The target was the Imm33 domain-containing immunity protein of Chitinimonas sp. BJB300.

Target sequence: MKHYRLEKNHIRPLAEGHGLAMVSDMVTVEGYTVAYMYRDEPEDADDSGWRFFAGNESDAYIDNAKNFSLLDVNVIANYDETIIPLLDSPVGSAFDKGEEGETFYDVSE

Starting nanobody, numbered sequentially along the chain: QVQLVESGGGLVQPGRSLRLSCAASGYIPKYNAMAWYRQAPGKQRELVASILSVAFIDYADSVKGRFTISRDNGKNTVYLQMNSLKPEDTAVYYCNVRAGGYWGQGTQVTVSS

A model of the two together, with the target as the first chain:
């Protein structure tokens, strides 16, 4: 079982209603902030389409599904609030903080 | 800018195989999924397969077990191996980078006697 850094009773309602998203354990277990996010087609009605990464994942890391979790977008927002203004962006959107940046840039086009 | 060029389409008999390639110019982050779509005349474009990595592959039900998507990040290329082709697979096949909406020009696949 994964040891998430935030306990369920410490999750605040920051971004409810978006659904579930894929997130790298580098964010929720290892404590890095989100540095790359993109919105894919939702797989089902519960899926927001969002996929979140810390930006430091190796190819081998991404090849292992055990390194990722499917969590409510609100939970992920508690780990990094900078995602919140972008969550209503349409499918196909992508944002990147770059190295050491704290501000997302639109990189989808 | 990202430009995508598909190749490998053609006319084949039912039951045969084709391998599609999509070469990308420009940088595509490994976090950005790539996909194949297809569009038959008079129909809407539909997802055929998508790949982020070997651990995150998705297929349309109509192609599961027959088609295999793969990706080589070192070559900026995505592939679609299409086995056991059927007439209903006839379509223009488009390569797509999921985020950003980049599309290729398409390659025609025709499966007919």

All structures and binding effects described here were inferred by computation, not observed in experiments.

The first step was K30Y+A55Q, and the predicted binding call was a large loss against the starting design. In CDR1, K30 had formed a salt bridge with target D59, hydrogen-bonded to the backbone of target E57 and rested against target I62. In CDR2, A55 had fitted against target D63, N64 and A65. The variant could not be placed reliably. Lost charge pairing or crowding by glutamine could have been responsible.

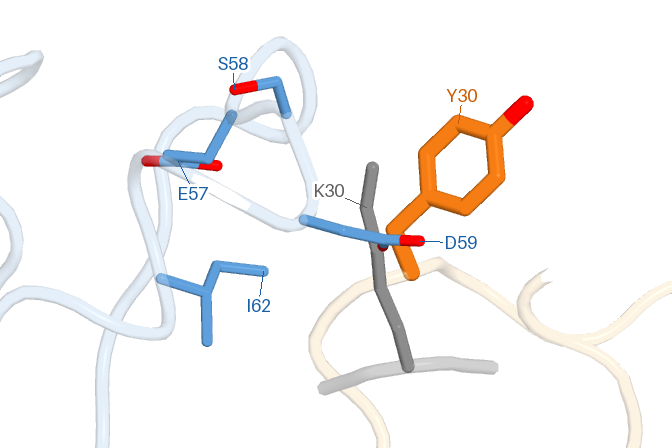
K30Y beside target E57, S58, D59 and I62, with the old side chain gray, the new one orange and target residues blue. Here and below, any dashes link polar atoms that lie close in one sampled model; some don't hold up in repeat predictions, and the text doesn't count them.

The S53V variant was predicted to bind less avidly than the incumbent, still the starting design. S53 in CDR2 had hydrogen-bonded to the backbone of target I62 while lying against that residue and D63. Valine, branched and lacking a hydroxyl, could not supply such a bond, which may explain why no dependable complex emerged.

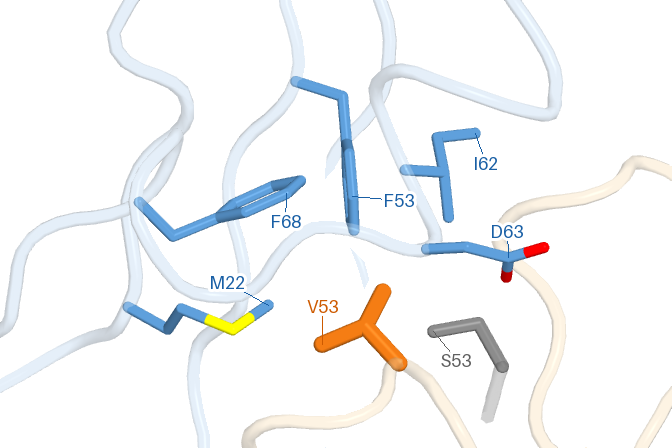
S53V with target M22, F53, I62, D63 and F68.

In silico, N32D left affinity about unchanged. The CDR1 asparagine had only grazed target Y36, whereas aspartate lay against it and formed a hydrogen bond. The closer contact brought no evident benefit, and N32 stayed.

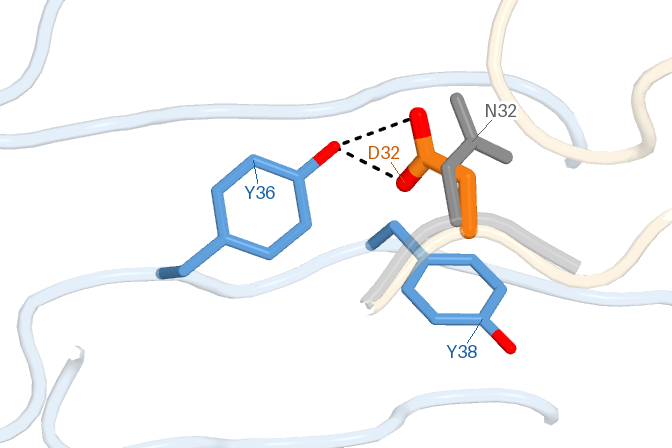
N32D with target Y36 and Y38.

For L52I+G100P, the predicted call was a gain, and both mutations entered the incumbent. L52 in CDR2 had leaned on target F53 and I62, while isoleucine merely brushed target M22, Y38 and I62. In CDR3, proline gave up glycine's main-chain hydrogen bond to target G92 and settled against target S108. CDR1 also drew closer: P29 and N32 met target Y36, and the Y31 backbone bonded to target Y38. Proline may have stiffened its loop usefully, but neither mutation could be credited alone.

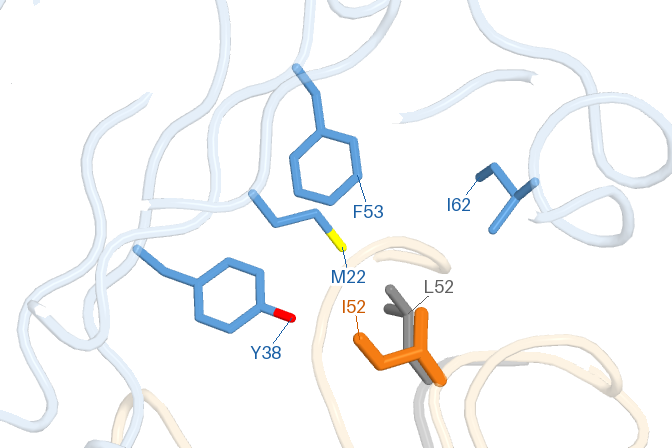
L52I with target M22, Y38, F53 and I62.

The N32I variant was expected to bind far less avidly than the new incumbent, in which N32 hydrogen-bonded to target Y36 and lay against both Y36 and Y38. Isoleucine yielded no trustworthy placement. Since aspartate had been tolerated, the site appeared to suit a compact polar group better than a branched hydrocarbon.

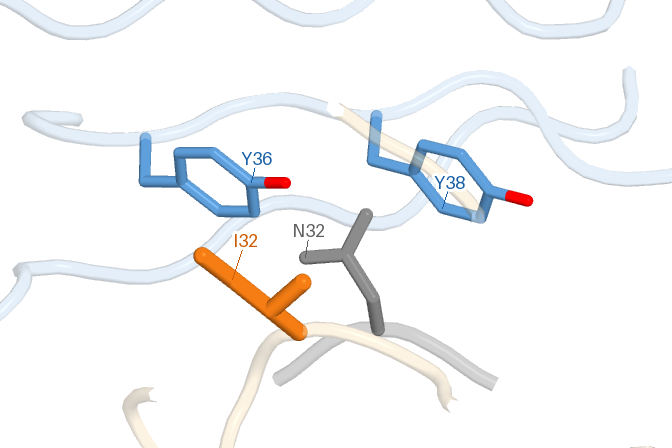
N32I with target Y36 and Y38.

In the model, Y31H+A55I sharply lowered affinity. The binder's Y31 had nestled among target Y36, F53, G55, E57 and I62, hydrogen-bonding to E57 and to the backbones of G55 and Y38. The variant's position on the target was uncertain. Histidine may have been too short to fill the tyrosine's place, or isoleucine too bulky for the alanine's seat against target D63 to A65.

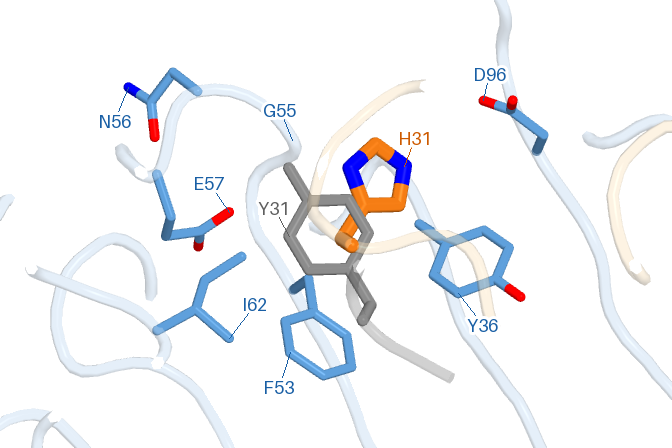
Y31H with target Y36, F53, G55, E57 and I62.

The computed call for S53H was a large loss. Serine's bond to the target I62 backbone gave way to a complex that could not be modelled with confidence. Histidine can donate a hydrogen bond, but its ring probably needed more room than the site offered.

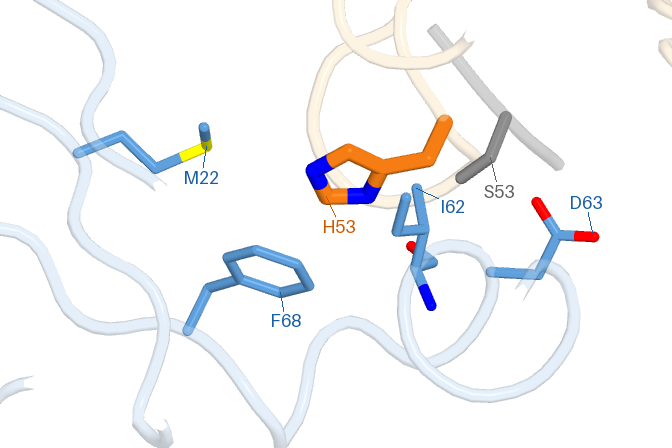
S53H with target M22, I62, D63 and F68.

The P29I variant was predicted to bind less avidly than the incumbent. The CDR1 proline had rested on target Y36, while isoleucine found no lasting partner. Binder Y27, I52 and P100 gained contacts with target Y36, R51 and A94, respectively, but binder N32 left target Y38 and binder A55 left target D63. Proline may have served both to touch the aromatic ring and to shape the loop.

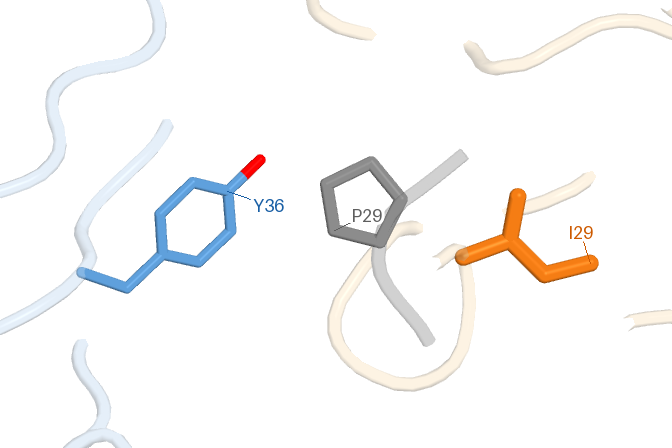
P29I with target Y36.

In silico, S53Q greatly reduced affinity. Where serine had sat against target I62 and bonded to its backbone, glutamine gave no credible arrangement. Polarity alone was evidently insufficient, perhaps because the donor had to lie close to the binder's main chain.

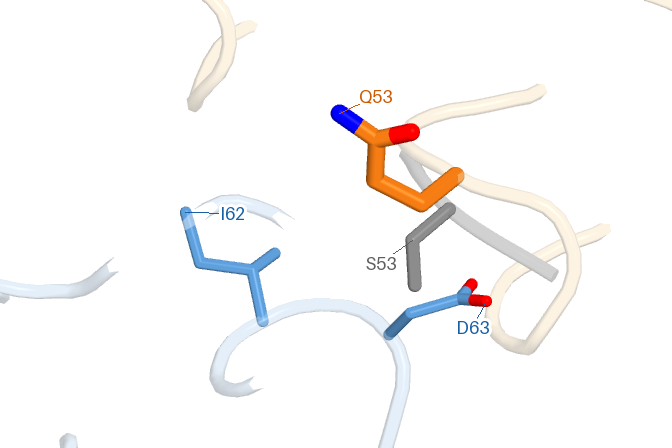
S53Q with target I62 and D63.

For P100E, the predicted call was a large loss. The CDR3 proline had lain against target S108, whereas glutamate only skimmed target Y36, G92, V107 and S108. Binder Y31 gained a bond to the target E57 backbone, but binder P29 and N32 lost their packing with target Y36 and Y38, respectively. A flexible, charged side chain seemed a poor substitute for a compact ring on this uncharged patch.

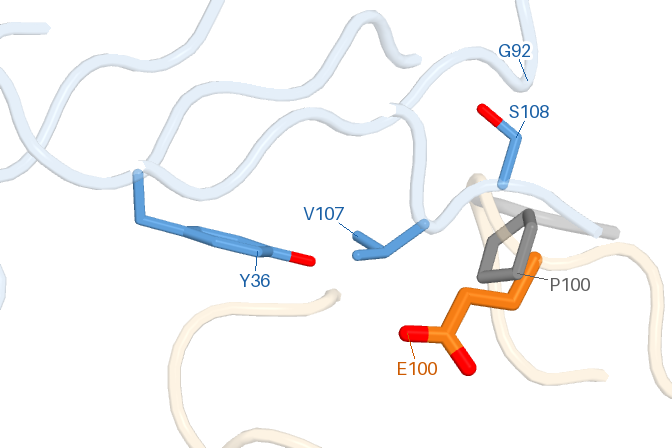
P100E with target Y36, G92, V107 and S108.

The G101P variant was expected to bind far more avidly, and it became the incumbent. The CDR3 glycine had made no persistent contact. Proline lay against target G92, and the neighboring binder P100 now reached target V107, although binder Y31 lost its packing and hydrogen bond with target E57. Consecutive prolines restrict a backbone strongly, and they plausibly held CDR3 in a shape that matched this surface.

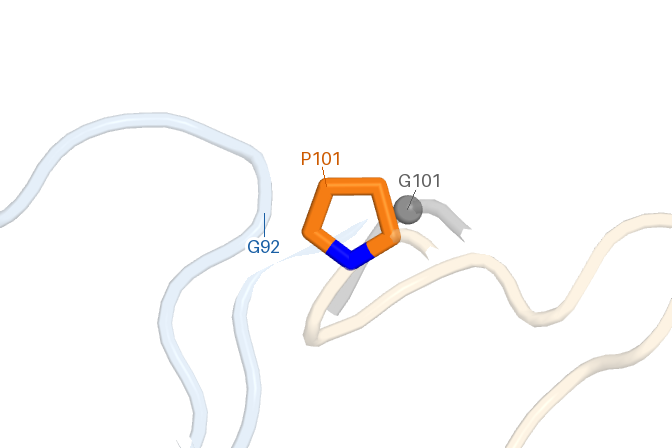
G101P with target G92.

In the model, S53R lowered affinity steeply. Serine had retained its place against target I62 and D63 and its bond to the I62 backbone, but the arginine variant had no reliable binding geometry. Even with acidic target D63 nearby, a long cation apparently could not replace the small hydroxyl group.

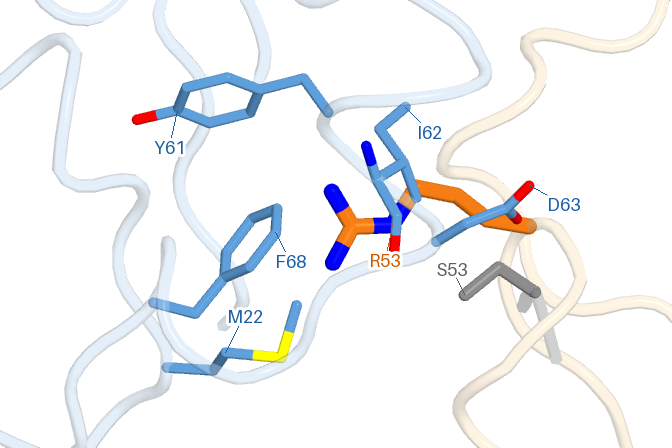
S53R laid onto the earlier design's pose, with target M22, Y61, I62, D63 and F68.

The computed call for F56L was a large loss. F56 in CDR2 had covered a hydrophobic patch formed by target M22, A65 and F68. Leucine kept M22 and F68 but no longer reached A65, and binder N32 lost its packing with target Y36. The patch probably needed the breadth and flat face of the phenyl ring.

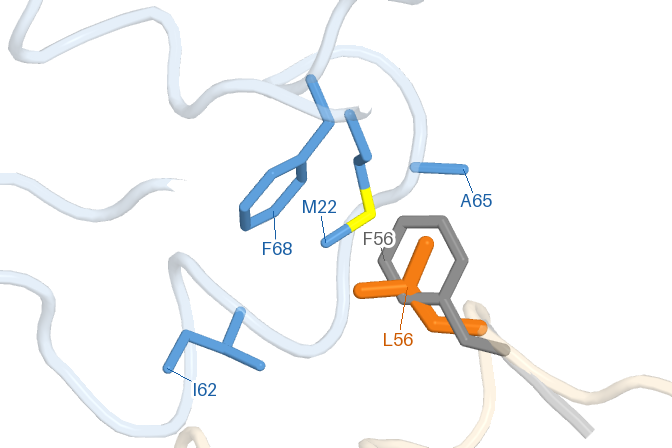
F56L with target M22, I62, A65 and F68.

Made again on the current incumbent, N32D was predicted to bind about as well as its parent and was not retained. Asparagine had touched and hydrogen-bonded to target Y36, while aspartate now only grazed Y36 and Y38. The backbone bond from binder A33 to target Y38 also disappeared. Aspartate had made little difference either when it gained the Y36 bond or when it lost it, suggesting that this bond was of minor importance.

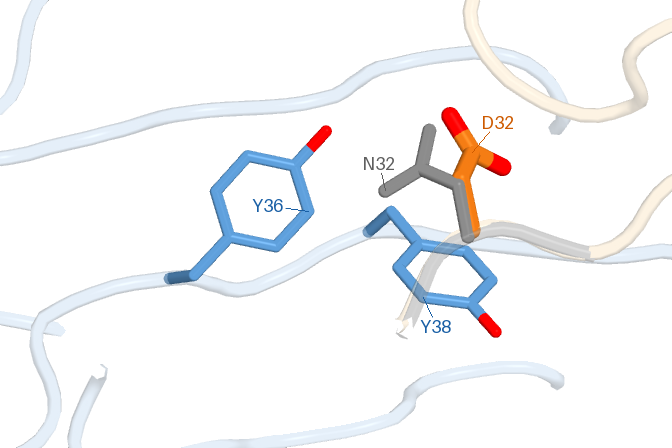
N32D with target Y36 and Y38.

In silico, P100Y cut affinity substantially. Proline had fitted against target V107 and S108. Tyrosine kept S108 and hydrogen-bonded to target Y36, and binder Y31 regained target E57. However, binder P101 parted from target G92, and binder K30 lost its packing with target D59. As with glutamate, a larger side chain without proline's constraint seemed to unsettle the fit.

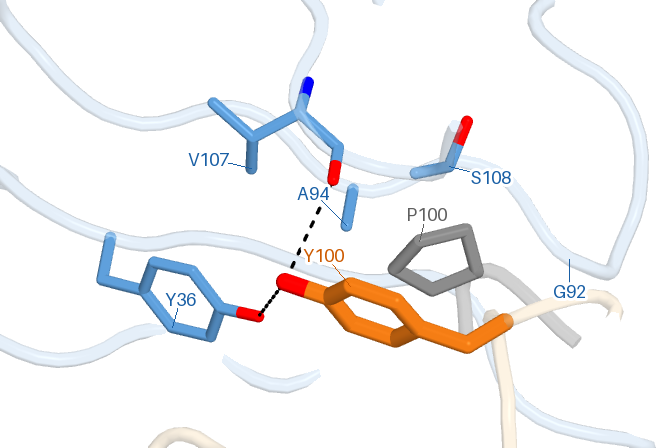
P100Y with target Y36, G92, A94, V107 and S108.

For P29R+F56W, the predicted call was a large loss. Arginine preserved proline's contact with target Y36 and added a salt bridge to target D96. Tryptophan touched target M22, A65 and F68, as phenylalanine had, and binder Y31 recovered its bond to target E57. These contacts did not explain the decline, which could not be assigned to either mutation alone.

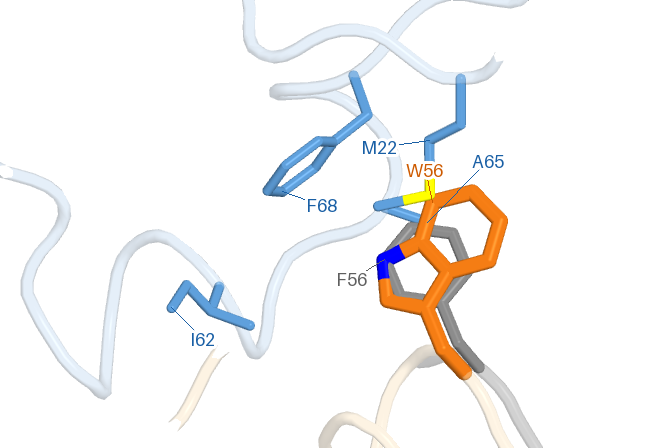
F56W with target M22, I62, A65 and F68.

The A33R variant was expected to bind more avidly than the incumbent, and it was adopted. The CDR1 alanine had offered only a backbone bond to target Y38. Arginine kept that bond, lay along target D40 and formed salt bridges with target D40 and E43. Binder Y31 regained target E57, and binder R98 reached target E41. Pairing with the acidic loop presumably outweighed the proximity of the target's positively charged R51.

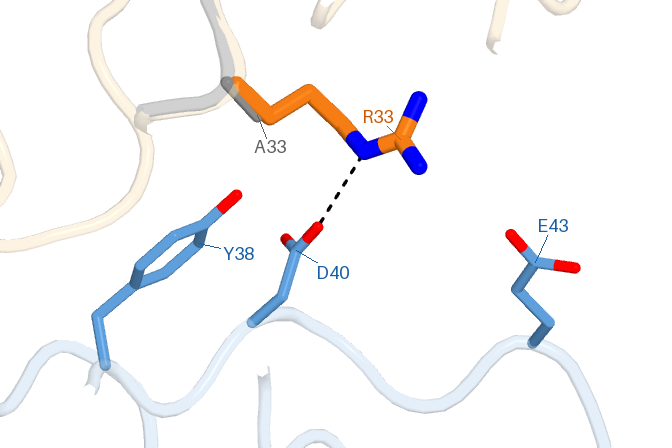
A33R with target Y38, D40 and E43.

The best design overall carried A33R+L52I+G100P+G101P. It was predicted to bind far better than the starting nanobody, and its interface was modelled with confidence.

Final sequence: QVQLVESGGGLVQPGRSLRLSCAASGYIPKYNRMAWYRQAPGKQRELVASIISVAFIDYADSVKGRFTISRDNGKNTVYLQMNSLKPEDTAVYYCNVRAPPYWGQGTQVTVSS

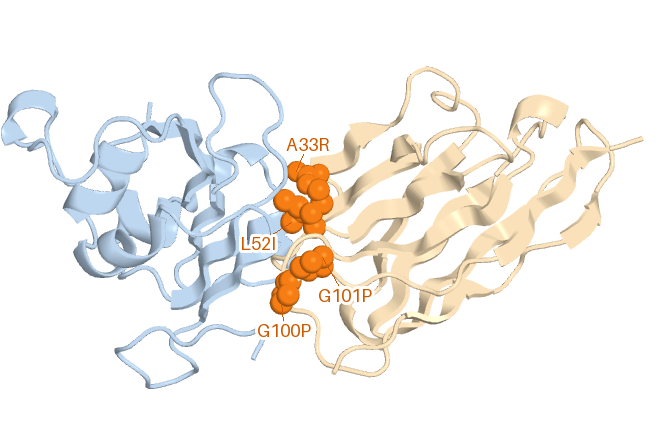
The whole final complex, with the target pale blue, the binder pale orange and side chains that differ from the start as orange spheres.

Taken together, the predictions favored a binder that met the target's acidic loops with positive charge: R33 at target D40 and E43, R98 at target D40, and K30 at target D59. They favored aromatic rings at binder Y31, among target Y36, F53 and I62, and at binder F56, over target M22, A65 and F68. Binder K30, Y31 and A55 were changed only in paired mutations, so their individual importance remained an inference from their contacts.

Elsewhere, compact side chains were preferred. Binder position 53 called for serine against the target I62 backbone, position 32 accepted asparagine or aspartate, and alanine suited position 55. Proline was favored at binder position 29, against target Y36, and at 100 and 101, against target G92, A94, V107 and S108. The predictions argued against anything larger than serine at 53, isoleucine at 29 or 32, leucine at 56, and glutamate or tyrosine at 100. An added hydrogen bond or salt bridge did not by itself signal better predicted binding, and the most favorable course was to add charge pairing while preserving the close fit of the loops.